# Mutating an antibody against Cse60

The target is sporulation protein Cse60 from Nitrosopumilus sp.

Target sequence: MRQISIHTASNQILVMEEVNEFLKDLDNNELIDIKYSMVVRGDEIFYSALMIYEEKENQGDDNLTMYE

Starting antibody, with VH and VL each numbered sequentially: VH: EVQLVESGPALVKPTQTLTLTCSFSGFSVSDGYFFISWIRQPPGKALEWLALIFMSKTTNYITYSSSLKTRLTISKDTSKSQVVLTMTNMDPVDTATYYCARLLTAKTTNYYRYDLWGRGTLVTVSS VL: QPVLTQPPSASGTPGQRVTISCSGSSSKFGRLYISWYQQVPGTAPKLLIYGNDERASGVPDRFSGSKSATSASLAISGLQSEDEADYYCAAVDDSGDLIVVFGGGTKLTVL

All structures and binding effects below come from computation, not measurement.

## The helix face and its edge

Is VH S56V with VH Y112L an upgrade over the starting baseline, where VH Ser56 hydrogen-bonds to target Glu17 and VH Tyr112 to target Asn11?

No, it is a large predicted downgrade. The variant cannot be placed reliably on the target. Neither new side chain can hydrogen-bond, which may be the trouble.

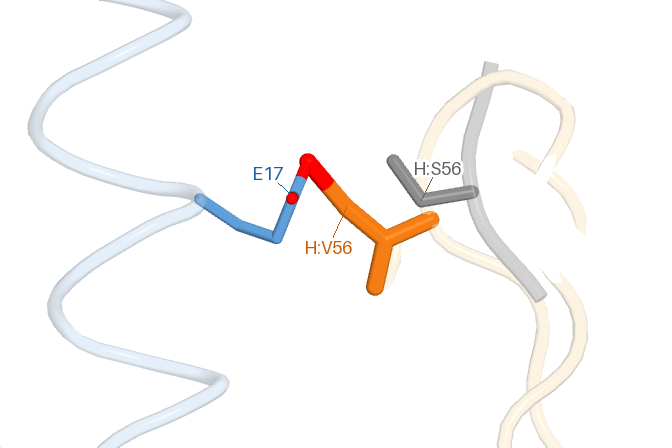
VH S56V near target Glu17, with the old side chain gray, the new one orange and target residues blue. Here and below, any dashes link polar atoms that lie close in one sampled model; the text follows the consensus of the predictions, so the two can differ.

VH Phe54 rests against target Ile13, Leu14 and Glu17, while VL Leu98 grazes Ile13. What are VH F54V and VL L98I likely to do to binding?

Likely diminish it greatly. No trustworthy binding arrangement emerges, perhaps because valine is too small to cover this hydrophobic patch of helix.

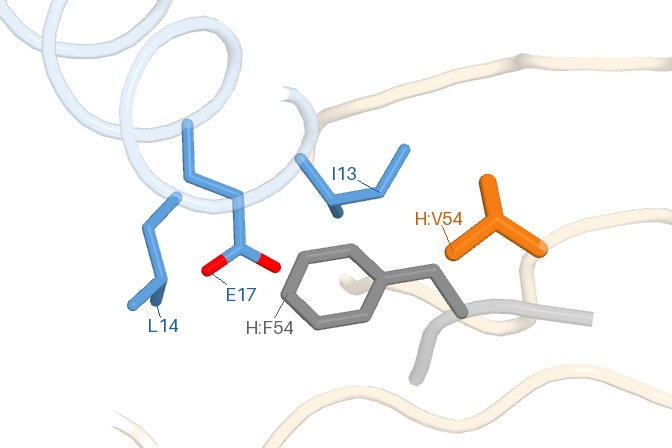
VH F54V beside target Ile13, Leu14 and Glu17.

VH S56G and VH Y112R again replace the partners of target Glu17 and Asn11: keep or toss?

Toss; predicted binding worsens sharply, and the antibody's placement is uncertain. Both attempts here remove a hydroxyl at VH 56 and a ring at VH 112, so either loss could be responsible.

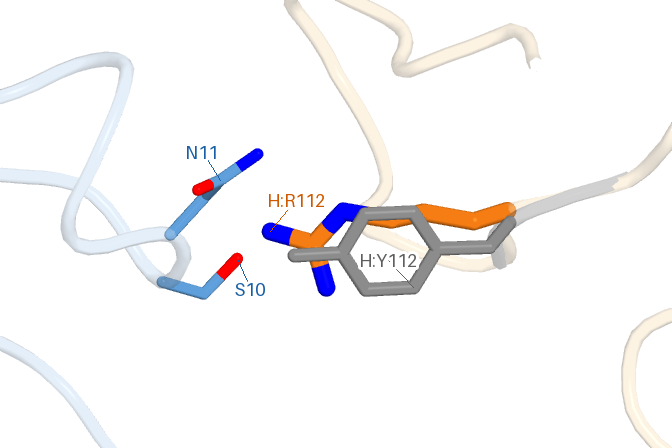
VH Y112R overlaid on the baseline complex, with target Ser10 and Asn11.

VH Thr58 touches target Asn20 and hydrogen-bonds to Glu21, while VH Tyr61 covers target Ile13 and Met16. Is VH T58L with VH Y61L an upgrade?

No, it is a predicted downgrade. VH Leu58 meets target Glu17, Asn20 and Glu21 without hydrogen bonding, and VH Leu61 reaches only Ile13. Leucine may be too greasy for the first site and too short for the second.

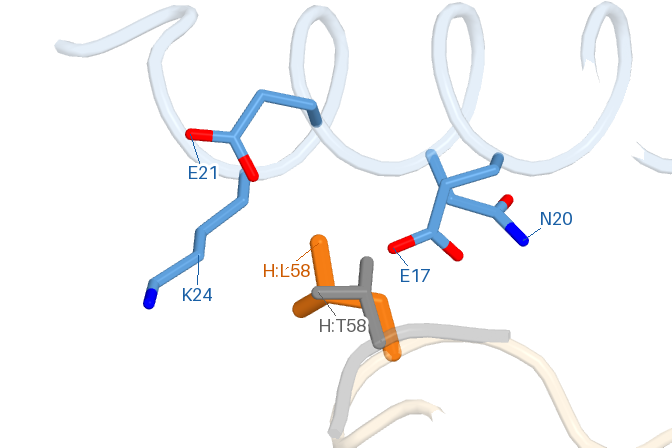
VH T58L among target Glu17, Asn20, Glu21 and Lys24.

## Around the target's loops

VH Phe35 contacts target Ile13. VH Lys107 lies against target Ala9 and Leu14, bonds through its backbone to Ser10, and forms a salt bridge with Glu18. What are VH F35W and VH K107R likely to do?

Likely nothing to binding, so the baseline stays. VH Trp35 still meets Ile13. VH Arg107 keeps the Ser10 and Glu18 links and adds a bond to target Thr8's backbone, but leaves Leu14. Preserving ring and charge seems to make an even trade.

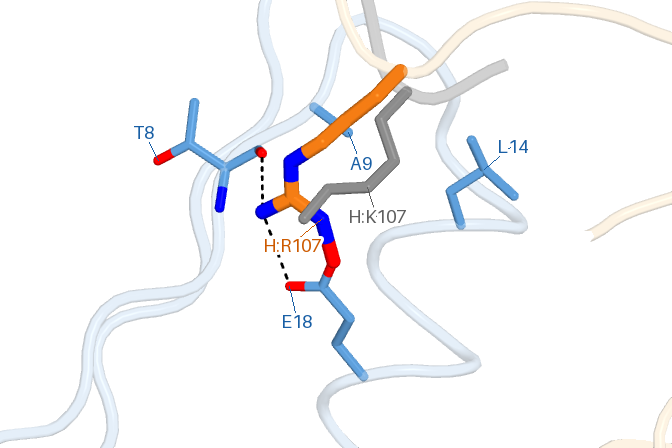
VH K107R with target Thr8, Ala9, Leu14 and Glu18.

VH T105V and VH K107V replace a threonine that hydrogen-bonds to target Asn11 and touches Leu14, and the lysine paired with target Glu18: keep or toss?

Toss; modelled binding worsens. Packing and the backbone bonds to Ser10 survive, but that Asn11 bond and the salt bridge disappear, suggesting that packing cannot replace these polar links.

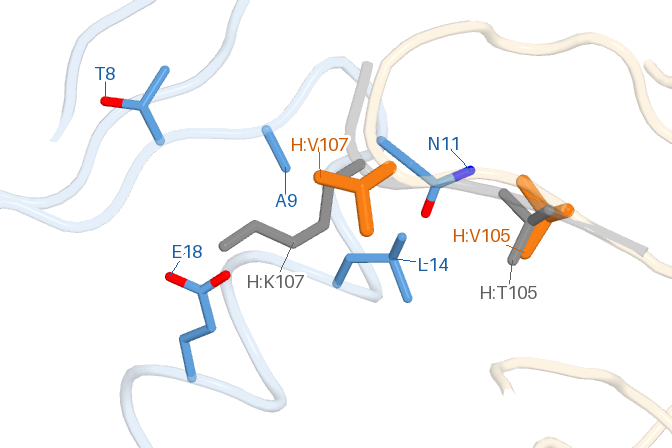
VH K107V and VH T105V with target Thr8, Ala9, Asn11, Leu14 and Glu18.

VH Asn110 only brushes target Ser10, Asn11 and Glu44, and VL Tyr33 hardly reaches target Asp43. Is VH N110S with VL Y33K an upgrade?

Yes, it is a predicted upgrade and becomes the baseline. VH Ser110 hydrogen-bonds to Glu44 through both backbone and side chain. VL Lys33 forms salt bridges with Asp43 and Glu44 and bonds to Asp43's backbone. A hydroxyl and a positive charge plausibly suit this acidic patch, though their contributions cannot be separated.

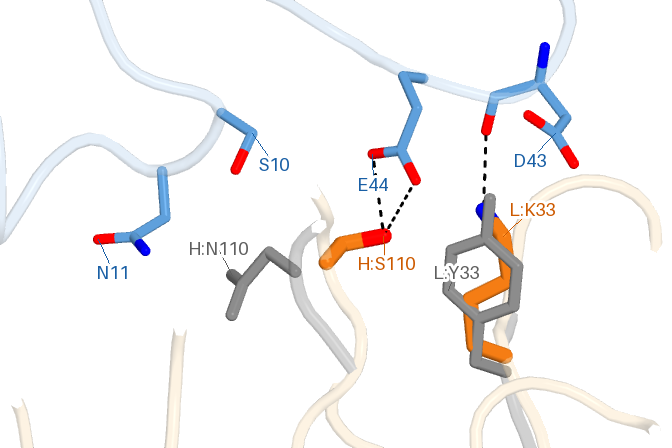
VH N110S and VL Y33K with target Ser10, Asn11, Asp43 and Glu44.

VL Asp94 bonds through its backbone to target Gln12, which VL Gly96 skims. What are VL D94T and VL G96P likely to do to binding?

Likely diminish it. Both contacts persist and offer no clear explanation. Proline may constrain the loop, and elsewhere VH Ala106 loses a backbone bond to target Ser10.

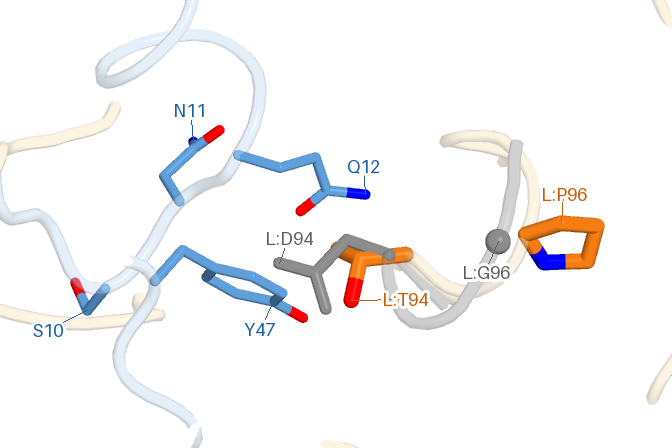
VL D94T and VL G96P with target Ser10, Asn11, Gln12 and Tyr47.

## The hydrophobic patch and its neighbors

VH F54R and VL K33H replace the ring over target Ile13, Leu14 and Glu17, and the lysine bridging target Asp43 and Glu44: keep or toss?

Toss; computed binding is far worse. VH Arg54 gains a salt bridge to Glu17 but gives up Leu14. VL His33 hydrogen-bonds to Asp43 but forms neither salt bridge. The new charge pair apparently cannot repay these losses.

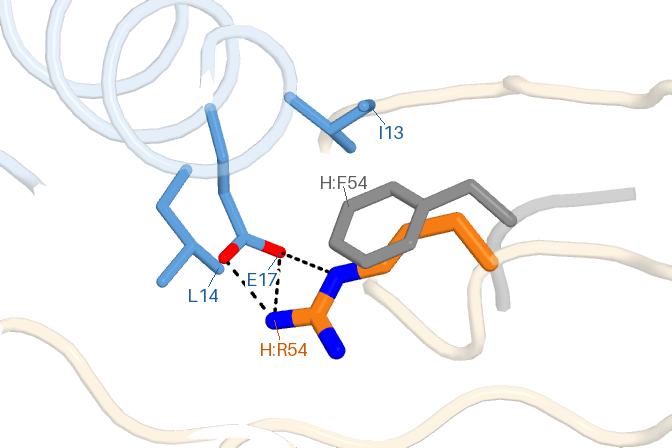
VH F54R beside target Ile13, Leu14 and Glu17.

In this baseline, VH Thr58 touches target Asn20 and Lys24 and bonds to Glu21, while VL Leu98 leans on target Ile13. Is VH T58D with VL L98R an upgrade?

No, it is a predicted downgrade. The antibody docks differently, with VH Asp58 making no lasting contact and VL Arg98 engaging target Glu18 and Thr8's backbone. Glu21 may repel the aspartate while the arginine pulls toward another acid.

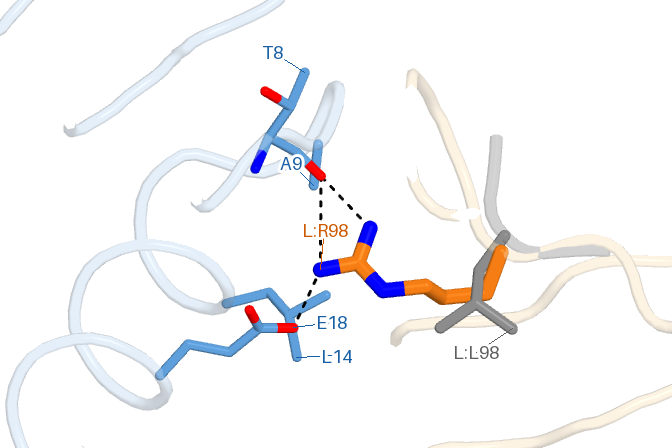
VL L98R in an overlay of both antibodies, with target Thr8, Ala9, Leu14 and Glu18.

VH Thr108 lightly touches target Ser10 and Phe46, and VL Leu98 still sits on target Ile13. What are VH T108I and VL L98R likely to do to binding?

Likely diminish it. The antibody again shifts: VL Arg98 finds target Thr8 and Glu18, and VH Ile108 lands on target Phe22 and Tyr53. The arginine, common to both rounds, is the natural suspect.

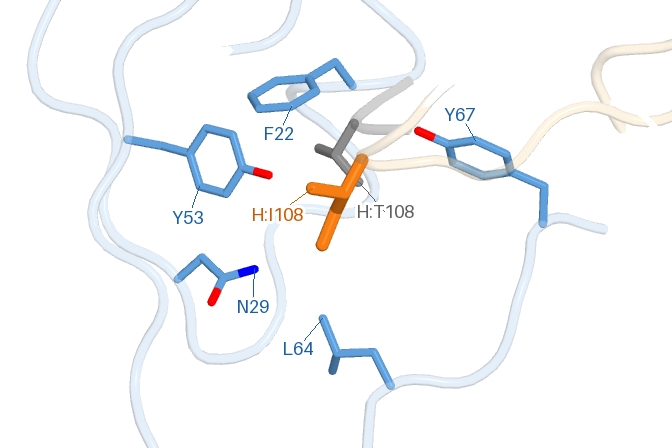
VH T108I in an overlay of both antibodies, with target Phe22, Asn29, Tyr53, Leu64 and Tyr67.

VH Y112W and VL L98Y enlarge the side chains lying against target Asn11 and Ile13, respectively: keep or toss?

Keep; predicted binding improves, and both join the baseline. VH Trp112 stays against Asn11, while VL Tyr98 spans Asn11 and Ile13 and hydrogen-bonds to target Gln12's backbone. Tyrosine may help by adding a polar anchor without abandoning Ile13, though tryptophan could contribute too.

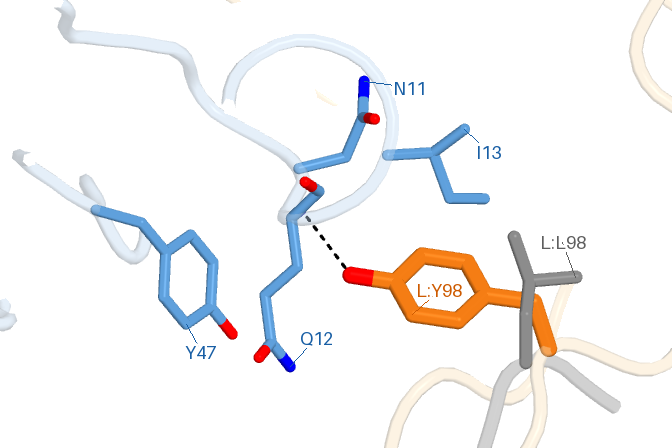
VL L98Y with target Asn11, Gln12, Ile13 and Tyr47.

## The helix and the acidic patch

VH Thr59 touches target Met16 and hydrogen-bonds to Glu17 and Asn20, while VH Ser110 holds target Glu44. Is VH T59V with VH S110I an upgrade?

No, it is a steep predicted downgrade. VH Val59 keeps the packing but loses the bonds, and VH Ile110 leaves Glu44 for target Ser10 and Asn11. One or both hydroxyls probably matter against these polar surfaces.

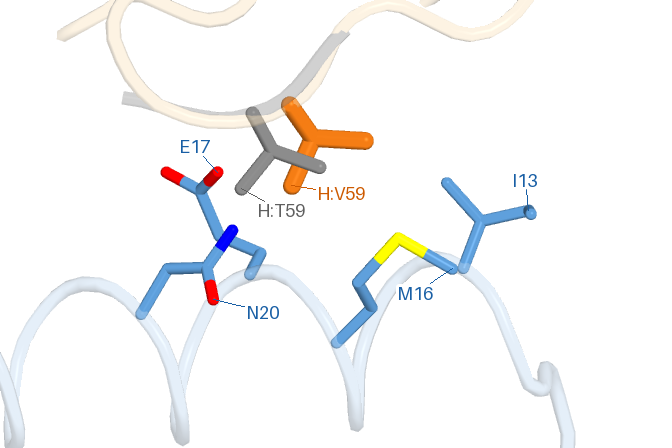
VH T59V with target Ile13, Met16, Glu17 and Asn20.

VH Thr58 meets target Asn20 and Glu21, and VH Tyr61 now covers just target Ile13. What are VH T58D and VH Y61P likely to do to binding?

Likely diminish it severely. No dependable complex is predicted. Aspartate may repel Glu21, and proline both removes an aromatic contact and could distort the backbone.

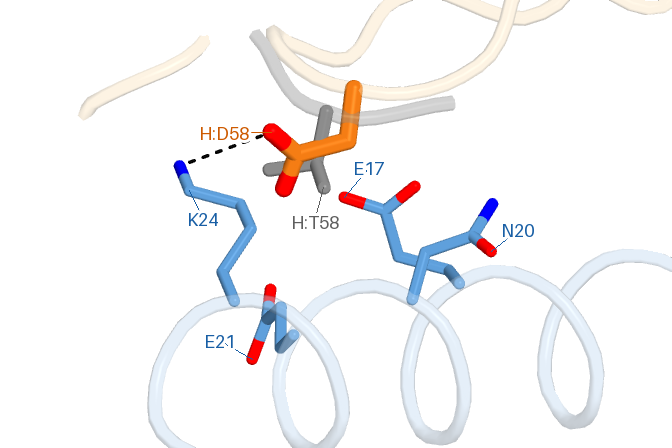
VH T58D with target Glu17, Asn20, Glu21 and Lys24.

VH F54Y and VH Y111H alter the ring on target Ile13, Leu14 and Glu17, and a tyrosine that grazes target Glu44: keep or toss?

Toss; expected binding worsens greatly. VH His111 gains a hydrogen bond to Glu44, but VH Tyr54 loses Leu14, as arginine did. This patch seems to prefer phenylalanine, although every replacement comes with a second mutation.

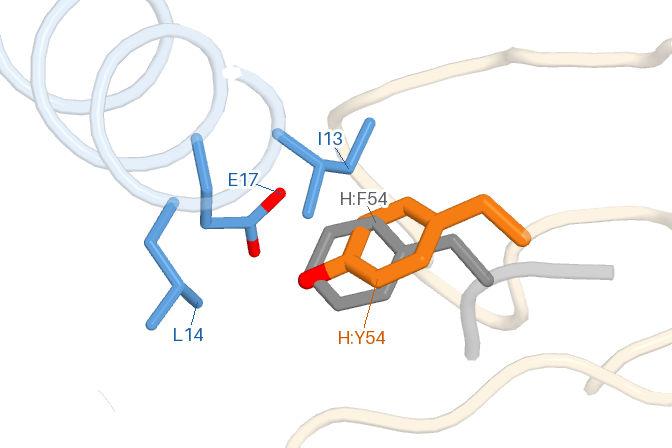
VH F54Y beside target Ile13, Leu14 and Glu17.

VH Thr105 now only skims target Asn11 and Leu14, while VH Ser110 bonds to target Glu44. Is VH T105N with VH S110R an upgrade?

No, it is a large predicted downgrade. VH Asn105 scarcely reaches Asn11. VH Arg110 pairs with Glu44 and bonds to target Asp43's backbone, but VL Lys33 loses its own bond there and VL Arg31 leaves target Ile45. The arginine may crowd a patch already supplied with positive charge.

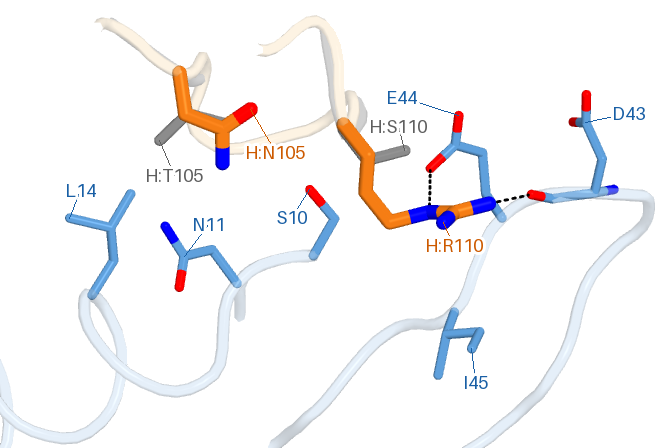
VH S110R and VH T105N with target Ser10, Asn11, Leu14, Asp43, Glu44 and Ile45.

VH Ala106 bonds through its backbone to target Ser10, and VL Ile99 has no consistent target contact. What are VH A106S and VL I99T likely to do to binding?

Likely enhance it, so both enter the baseline. VH Ser106 keeps the same bond and VL Thr99 gains no contact, leaving the improvement unexplained by the interface.

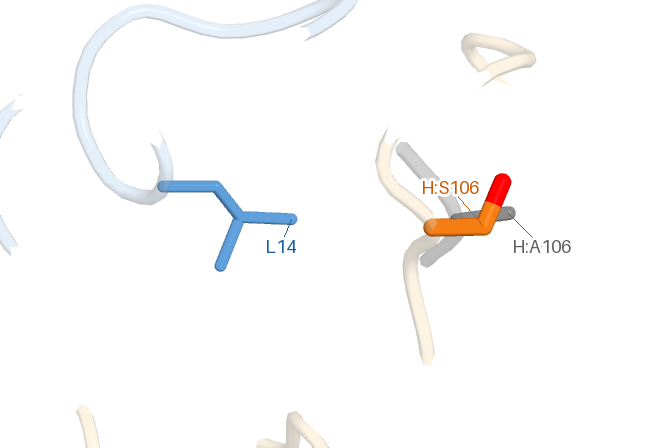
VH A106S near target Leu14.

VH S110M and VL Y98G replace the serine bonded to target Glu44 and the tyrosine spanning target Asn11, Gln12 and Ile13: keep or toss?

Toss; predicted binding falls sharply, with no convincing placement on the target. Methionine lacks the hydroxyl and glycine has no side chain, so anchors at both sites are probably lost.

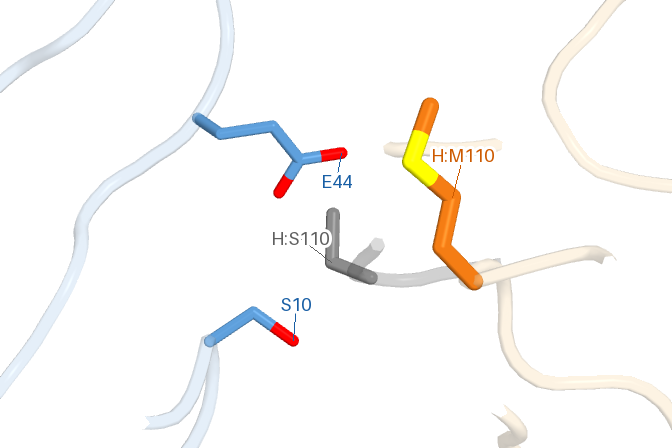
VH S110M overlaid on the baseline complex, with target Ser10 and Glu44.

## The whole interface

The best design carries VH A106S, N110S and Y112W with VL Y33K, L98Y and I99T, and is predicted to bind far better than the start.

Its sequence: VH: EVQLVESGPALVKPTQTLTLTCSFSGFSVSDGYFFISWIRQPPGKALEWLALIFMSKTTNYITYSSSLKTRLTISKDTSKSQVVLTMTNMDPVDTATYYCARLLTSKTTSYWRYDLWGRGTLVTVSS VL: QPVLTQPPSASGTPGQRVTISCSGSSSKFGRLKISWYQQVPGTAPKLLIYGNDERASGVPDRFSGSKSATSASLAISGLQSEDEADYYCAAVDDSGDYTVVFGGGTKLTVL

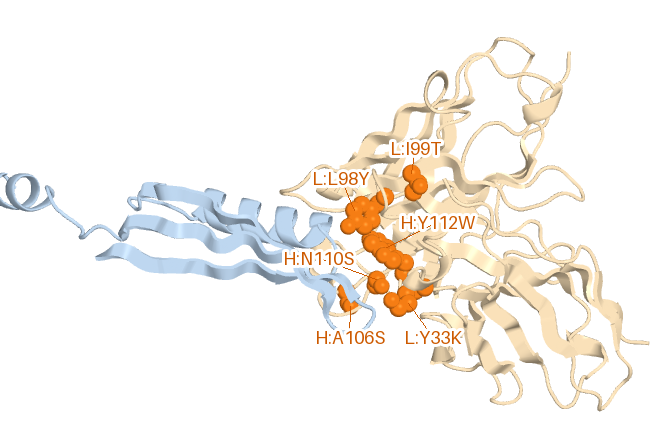
The final complex, with the target pale blue, the antibody pale orange and mutated side chains as orange spheres.

The predictions favor aromatic cover from target Asn11 to Leu14: phenylalanine at VH 54, tyrosine at VL 98 and tryptophan at VH 112, alongside VH Tyr33, Phe35 and Tyr61. Around that core they favor small hydroxyl side chains, at VH 56, 58 and 59 for target Glu17, Asn20 and Glu21, and at VH 110 for target Glu44. Positive charge suits VL 33, facing target Asp43 and Glu44, and VH 107, which faces target Glu18 while its backbone holds Ser10.

They disfavor swapping those hydroxyls for hydrophobic groups, replacing VH Phe54, putting aspartate at VH 58, or adding arginine at VL 98 or VH 110, even when it makes a new salt bridge. Because the mutations come in pairs, each single-position preference remains an inference.